# Antibody mutations against a bacterial branching enzyme

The target is a bacterial 1,4-alpha-glucan branching enzyme.

Target sequence: MTASHTRTAEGKAHTTTDHEVIRDWAEERGGHPATVKATEEDGHAGILRIDFAPKDEGLDEISWDEFFRKFDESELAFLYQDETSDGKPSRFHKFVRRSSAG

Starting antibody Fv: VH: EVQLVQSGAEVKKPGASVKVSCKASGYTFTSYAMHWVRQAPGQGLEWIGGISVEYGEAKYRRKFQGRVTMTADTSTSTVYMELSSLRSEDTAVYYCTRETRLWFDAFFKYWGQGTLVTVSS VL: DVQVTQSPSSLSASVGDRVTITCRSSQSNSDSGVTSYISWYLHKPGKAPQLLIYGNSNRASGVPDRFSGSGSGTDFTLTISSLQPEDFATYYCLQLYGFTWTFGQGTKVEIK

Computed backbone of the complex, before any changes:
Amino acid sequence: MTASHTRTAEGKAHTTTDHEVIRDWAEERGGHPATVKATEEDGHAGILRIDFAPKDEGLDEISWDEFFRKFDESELAFLYQDETSDGKPSRFHKFVRRSSAG
Amino acid sequence: EVQLVQSGAEVKKPGASVKVSCKASGYTFTSYAMHWVRQAPGQGLEWIGGISVEYGEAKYRRKFQGRVTMTADTSTSTVYMELSSLRSEDTAVYYCTRETRLWFDAFFKYWGQGTLVTVSS
Amino acid sequence: DVQVTQSPSSLSASVGDRVTITCRSSQSNSDSGVTSYISWYLHKPGKAPQLLIYGNSNRASGVPDRFSGSGSGTDFTLTISSLQPEDFATYYCLQLYGFTWTFGQGTKVEIK
Repeated sequence: MTASHTRTAEGKAHTTTDHEVIRDWAEERGGHPATVKATEEDGHAGILRIDFAPKDEGLDEISWDEFFRKFDESELAFLYQDETSDGKPSRFHKFVRRSSAG
Repeated sequence: EVQLVQSGAEVKKPGASVKVSCKASGYTFTSYAMHWVRQAPGQGLEWIGGISVEYGEAKYRRKFQGRVTMTADTSTSTVYMELSSLRSEDTAVYYCTRETRLWFDAFFKYWGQGTLVTVSS
Repeated sequence: DVQVTQSPSSLSASVGDRVTITCRSSQSNSDSGVTSYISWYLHKPGKAPQLLIYGNSNRASGVPDRFSGSGSGTDFTLTISSLQPEDFATYYCLQLYGFTWTFGQGTKVEIK
């Protein structure tokens, strides 16, 4: 059994609103933009998700354009982690409110 | 109906390990993270860590890093927590709980019944 | 690490009293690292914790309307408008910051 020692960035969280950063992060990890079916209204995206395989039947895949339109409209930011403690790509992420006094 | 059913009580000696299971039903197992929370006698609730079931990726409270491992078995819809190098202060009731996520928010709505782990010489 | 402090640690009250429990976090909910609002839980010996409030102020399904939550930033409050005998329990607030969850130390509510 071999261990990788090339990265030690486990635990560092980053927050961004940059669409390219989010898309690149997701696509590098096999993620696709999606929305929760039960929260869609009039064919527009509801609650946003990034859908990683295996497919979740409660999600509809959407375009990155629609994803980011909803993301901006909802004033979201993307909290993410680049690597696990083992130096492998991490899929940990959350959508958070953009910084505000509430 | 969401149900989380945990394995039975354990009695262990200091230095041993314990593995507690949490079998889930009533929802899409891979869509939700599972967390472990404990309460030692006379103490408050303490988050130990959580696992993204879909990715098998876990995050642990710093004080448990190196002693805890969380895993998921999608074929049986079961999450496991293994705590090693047990000490007397690890005596506690251990709960699994499923993360519920909304837009900006996450919280623990569904809980297992708890598993008493006793560490004594 | 985030610290979450509840006040008071314990209190005694009579049935019908208004009870207020506060929760203070070392990290503001408006900080970029905060990934959830505050949730509140009720815990009785021998039972699993029960969700009362999520998102600072939203009552969970089936929770009586005497329970309410409020607050923002670093200061949050759980209020029980008219204490009932079944409300004898320990109450906890919970915050998610980044990917780490932190409970307050708890507030034990005892019936006089």

The structures and binding outcomes described here all come from computational prediction, not from measurement.

## 1. H:S31W

In CDR-H1, H:S31 hydrogen-bonds to target D56 (each chain is numbered sequentially, with H: for heavy, L: for light and no prefix for the target). What does tryptophan do here?

Prediction: Predicted affinity falls, and the starting design remains the template. The variant cannot be placed reliably on the target. A bulky ring may fit this small polar site poorly.

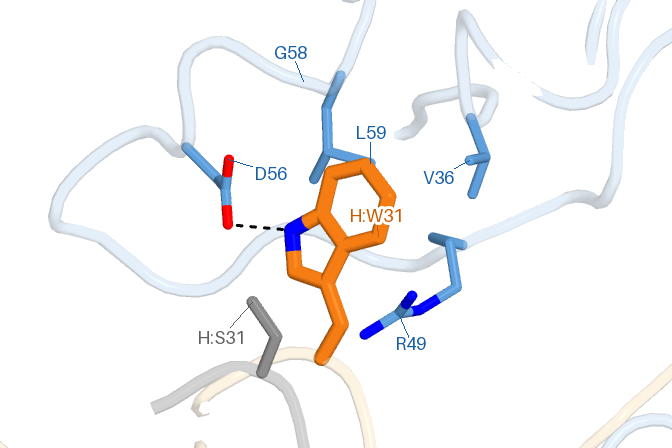
H:S31W is shown near R49, D56 and L59, with the old side chain gray, the new one orange and target residues blue. These views use one predicted model apiece and draw its polar contacts as dashes; a bond that most other predictions lack is treated as absent in the text.

## 2. L:D31L/T35Y

In CDR-L1, L:D31 grazes S99 and L:T35 has no stable contact. How do leucine and tyrosine fare?

Prediction: The pair is predicted to impair binding, so the template stays. No dependable binding geometry emerges, leaving the cause and each mutation's share unclear.

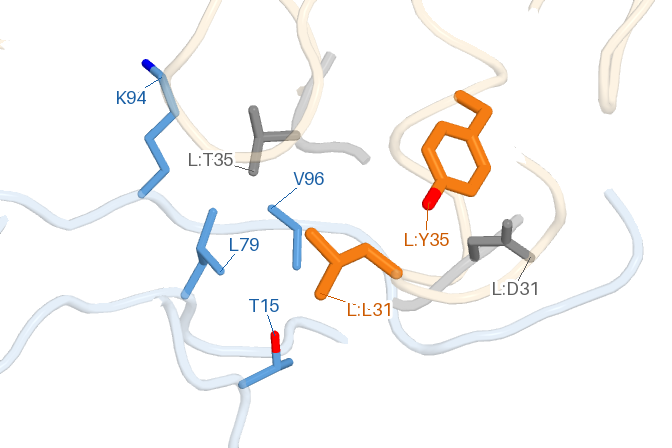
L:D31L/T35Y is overlaid on the template's pose near T15, L79, K94 and V96.

## 3. H:F104Y

In CDR-H3, H:F104 lies against L76, V96 and R97. What follows from adding a hydroxyl to its ring?

Prediction: Predicted affinity rises, and this design becomes the template. In a shifted pose, H:Y104 contacts I47, L76 and F95 and hydrogen-bonds to the L48 backbone. H:D105 gains a salt bridge with R97, while H:W103 leaves K70. Tyrosine probably suits this hydrophobic patch because it keeps aromatic packing while also pairing with a polar backbone group.

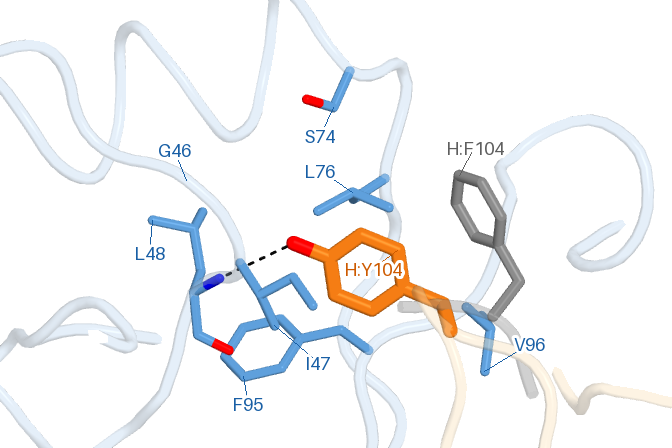
H:F104Y is shown with I47, L48, L76, F95 and V96.

## 4. L:S32G/V34A/Y37N

In CDR-L1, L:S32 has no stable contact, L:V34 brushes T15 and S100, and L:Y37 rests on V96 and R97. What happens when all three shrink?

Prediction: Predicted affinity is about unchanged, and the template is kept. L:G32 and L:N37 make no lasting contact, while L:A34 skims T15, A77, V96 and R97. The binder shifts, and H:K59 gains a hydrogen bond to the G11 backbone, possibly offsetting the lost tyrosine packing.

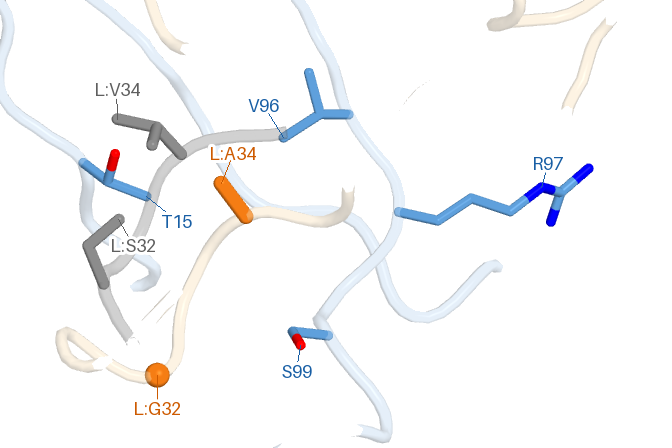
L:S32G/V34A is shown near T15, V96, R97 and S99, with the template overlaid on the new pose.

## 5. L:T35V

L:T35 lightly touches S100 in the template. Does swapping its hydroxyl for a methyl group matter?

Prediction: Predicted affinity stays roughly level, so threonine is retained. The pose changes, bringing valine against V96, R97, R98 and S99, but also H:R101 close to K94. Repulsion between these last two positive charges may cancel the added packing.

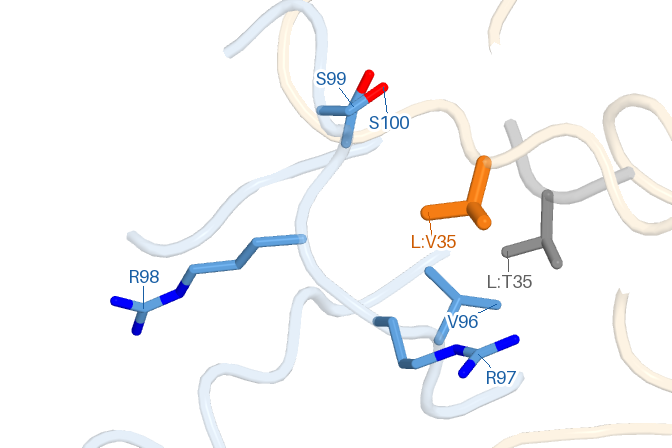
L:T35V is shown beside the target stretch from V96 to S100.

## 6. H:R101V/D105Y

In CDR-H3, H:R101 sits near the similarly charged R49, and H:D105 forms a salt bridge with R97. What if both binder residues become neutral?

Prediction: The pair is predicted to improve binding and joins the template. H:V101 has no stable contact, H:Y105 lies against R97, and the H:W103 backbone gains a hydrogen bond to R97. Relief of repulsion and aromatic packing on arginine could both help, but their contributions cannot be separated.

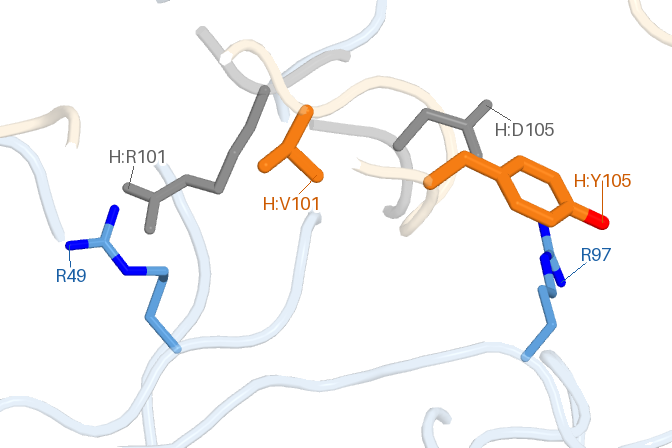
H:R101V/D105Y is shown with R49 and R97.

## 7. H:A106Y

H:A106, also in CDR-H3, only just reaches K94. How does a much larger tyrosine fare?

Prediction: Predicted affinity rises, and the mutation is carried forward. H:Y106 rests against K94 and hydrogen-bonds to the F95 backbone. The likely benefit resembles that of H:Y104: a ring supplies packing surface while a hydroxyl can reach the backbone of a target strand.

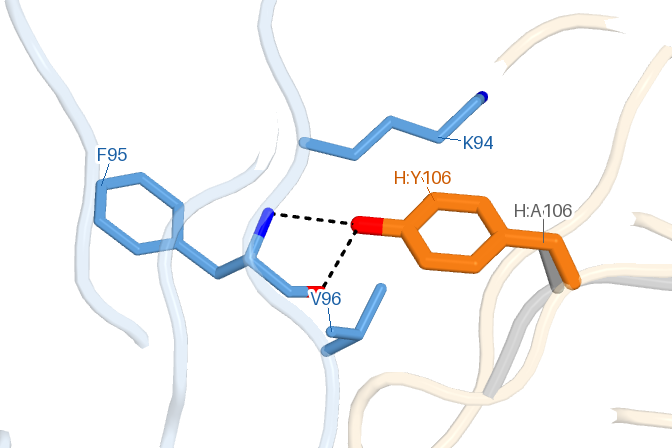
H:A106Y is shown with K94, F95 and V96.

## 8. L:F99V

In CDR-L3, L:F99 nestles among A13, L79, Y80, Q81, F92, H93 and K94. What does a smaller hydrophobic residue do?

Prediction: Valine is predicted to impair binding, so the template keeps phenylalanine. L:V99 reaches only L79 and F92. As the binder shifts, CDR-H2 loses contacts with T6, R7 and R91, although H:E57 gains a hydrogen bond to Q81. Valine seems too small to fill this site.

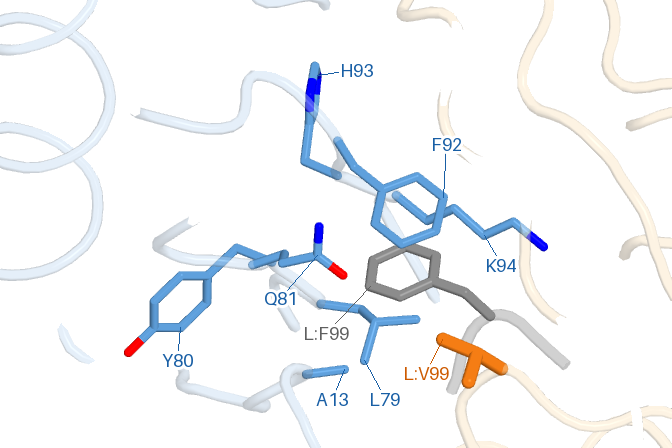
L:F99V is shown among A13, L79, Y80, Q81, F92, H93 and K94.

## 9. H:V53F/Y104I/L:G98I

H:V53 in CDR-H2 grazes M1, and L:G98 in CDR-L3 brushes A13 and L79. H:Y104 contacts I47, L76 and F95 and bonds to the L48 backbone. What comes of these hydrophobic replacements?

Prediction: Predicted affinity falls sharply, and the template stands. In a shifted pose, H:F53 has no stable contact, L:I98 meets T8 and L79, and H:I104 lies against R97 instead of the tyrosine's partners. Losing the tyrosine anchor is a plausible cause, though the other mutations may contribute.

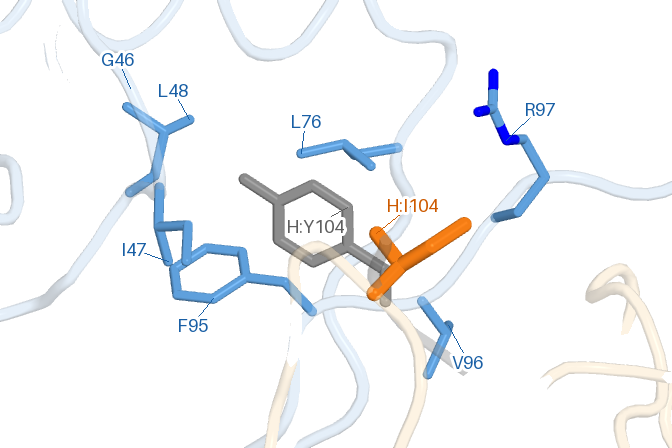
H:Y104I is shown with I47, L48, L76, F95 and R97.

## 10. H:A58R/K59T/Y104M

In CDR-H2, H:A58 pairs backbone to backbone with R7 and A9, while H:K59 contacts A9 and F92 and bonds to the G11 backbone. H:Y104 engages I47, L48, L76 and F95. How does replacing all three turn out?

Prediction: This design is predicted to impair binding greatly and is set aside. The binder moves, H:R58 has no lasting contact, and H:T59 merely skims E10 and F92. H:M104 keeps L76 and F95 but loses I47 and the L48 hydrogen bond. Lost bonds to the target backbone in either loop could explain the drop.

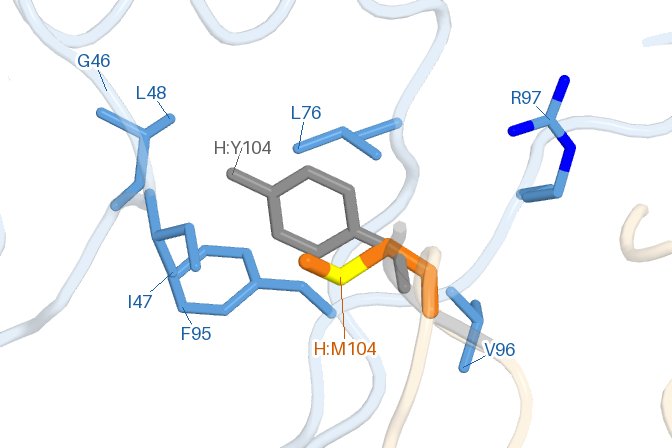
H:Y104M is shown with I47, L48, L76 and F95.

## 11. H:S52E/A58T/L:T35E

In CDR-H2, H:S52 touches F92 and H:A58 pairs with the R7 and A9 backbone. In CDR-L1, L:T35 now hydrogen-bonds to the backbone of R97, R98 and S99. What do two glutamates and a threonine do?

Prediction: Predicted affinity rises, and all three enter the template. L:E35 keeps the backbone pairing with R97 and adds packing and a salt bridge there. H:E52 lies against F92, which H:T58 only grazes. The pose shifts, giving up contacts with T6, R7 and A9, while H:S31 and H:Y32 gain hydrogen bonds to R49 and H44, respectively. Charge pairing with R97 may help, but no mutation is isolated.

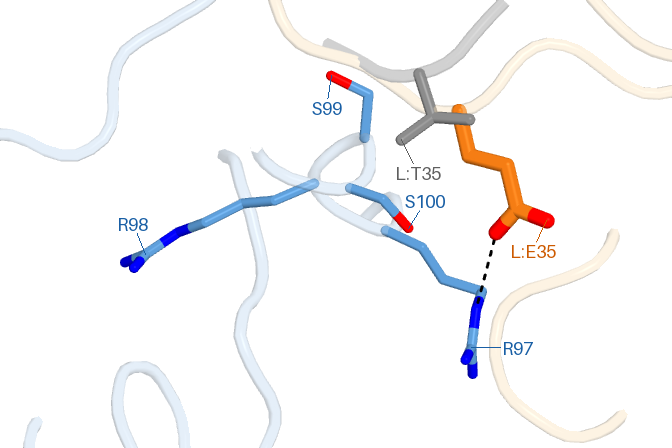
L:T35E is shown with R97, R98, S99 and S100.

## 12. H:E57L/V101Q/L:S32K

H:E57 in CDR-H2 contacts T84, S90 and F92 and hydrogen-bonds to S90 and the R91 backbone. H:V101 now rests on H44 and I47, and L:S32 touches and bonds to T15. What is the effect of changing them together?

Prediction: Predicted affinity falls steeply, so the template is retained. H:L57 meets R91 and F92 without hydrogen bonds, H:Q101 bonds to R49, and L:K32 scarcely reaches T15. The binder shifts, and CDR-H1 loses its bonds to R49 and H44. The lost polar contacts probably matter, though any of the mutations could be responsible.

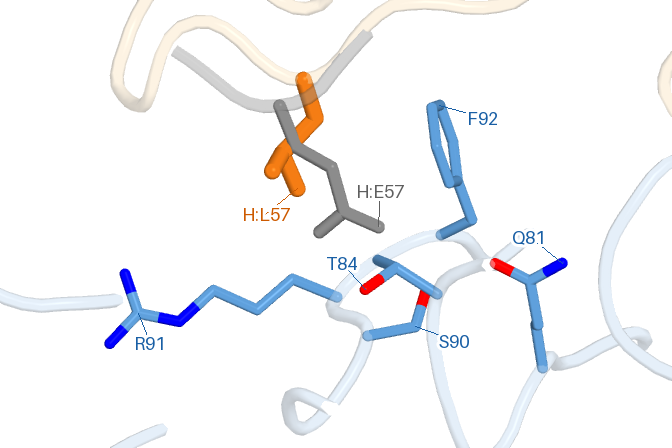
H:E57L is shown with Q81, T84, S90, R91 and F92.

## 13. H:Y55H

In CDR-H2, H:Y55 lies against F52, R91 and F92 and bonds to the R91 backbone. How does histidine compare?

Prediction: Predicted affinity is essentially unchanged, and tyrosine stays. The smaller ring contacts only R91. H:E54 loses its bond to F52 and H:W103 leaves G43, while H:T28 gains contact with G58. The contacts do not explain why these losses cost so little.

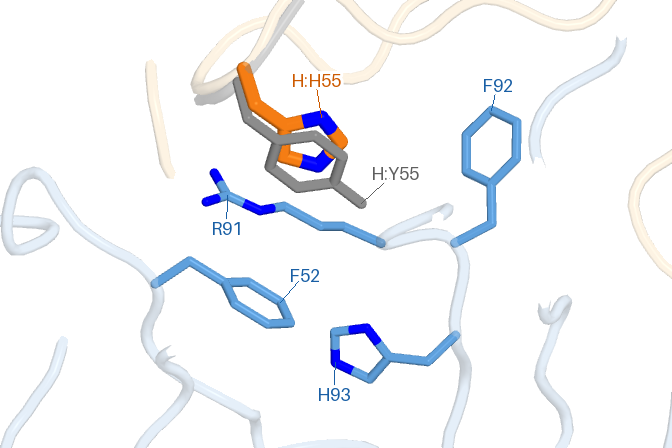
H:Y55H is shown with F52, R91, F92 and H93.

## 14. H:E99I

In CDR-H3, H:E99 forms a salt bridge with K94. What happens with isoleucine in its place?

Prediction: The mutation is predicted to impair binding severely, and the template keeps glutamate. H:I99 has no stable contact. The pose shifts and CDR-H1 loses its bonds to R49 and H44, although H:W103 and H:Y104 gain contacts. This single change suggests that the salt bridge helps position the wider interface.

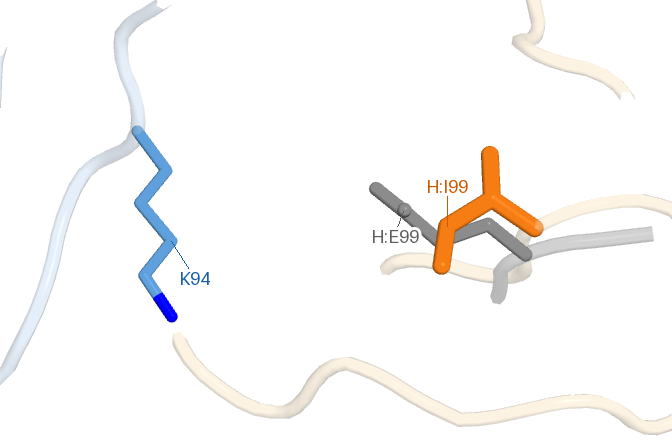
H:E99I is shown with K94.

## 15. H:E52D

H:E52 in CDR-H2 rests against F92. What does shortening it while keeping its charge do?

Prediction: Predicted affinity holds about steady, leaving the template as it is. Aspartate only brushes F92. Nearby, H:E54 loses its bond to F52 but escapes the like charge of D51, and H:Y55 switches its hydrogen bond from the R91 backbone to that of F52. Close packing by H:E52 therefore seems dispensable.

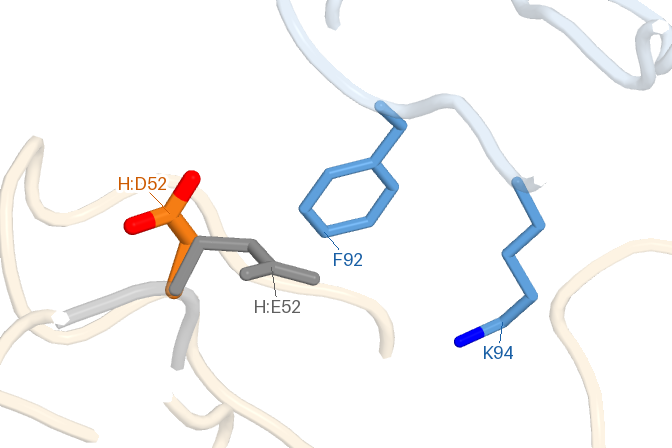
H:E52D is shown with F92 and K94.

## What this target wants from a binder

Design 11 is the best overall, with predicted affinity far above that of the start. It carries H:S52E/A58T/R101V/F104Y/D105Y/A106Y and L:T35E.

Final sequence: VH: EVQLVQSGAEVKKPGASVKVSCKASGYTFTSYAMHWVRQAPGQGLEWIGGIEVEYGETKYRRKFQGRVTMTADTSTSTVYMELSSLRSEDTAVYYCTRETVLWYYYFFKYWGQGTLVTVSS VL: DVQVTQSPSSLSASVGDRVTITCRSSQSNSDSGVESYISWYLHKPGKAPQLLIYGNSNRASGVPDRFSGSGSGTDFTLTISSLQPEDFATYYCLQLYGFTWTFGQGTKVEIK

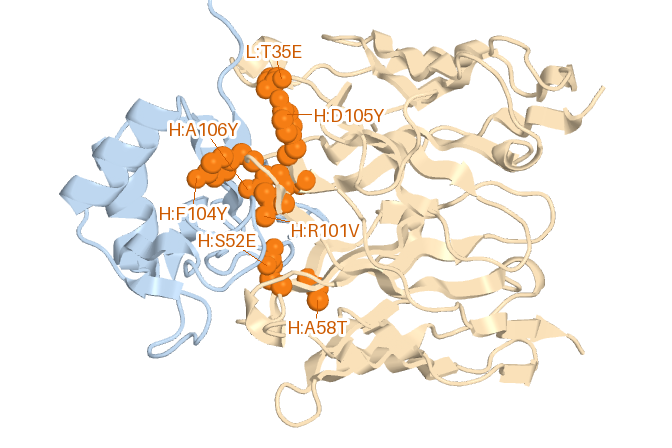
The final complex shows the target in pale blue and the binder in pale orange, with side chains that differ from the start as orange spheres.

The predictions favor aromatic side chains against the target's strands. Single mutations support tyrosine at H:104 and H:106, each combining packing with a hydrogen bond to the target backbone, and a large ring at L:99, between L79 and F92.

They also favor acids facing basic residues, most clearly H:E99 opposite K94. Support for L:E35 and H:Y105 beside R97, a neutral hydrophobic residue at H:101, and hydrogen-bonding side chains at H:57 and H:59 is less direct, since it comes from combined mutations. H:52 tolerates aspartate, and H:55 tolerates histidine.

The predictions argue against tryptophan at H:31, shrinking L:F99, making H:E99 hydrophobic, or combinations that replace H:Y104 with an aliphatic residue. Placing positive charge near R49 or K94 also looks unfavorable, and extra packing alone does not always raise predicted affinity.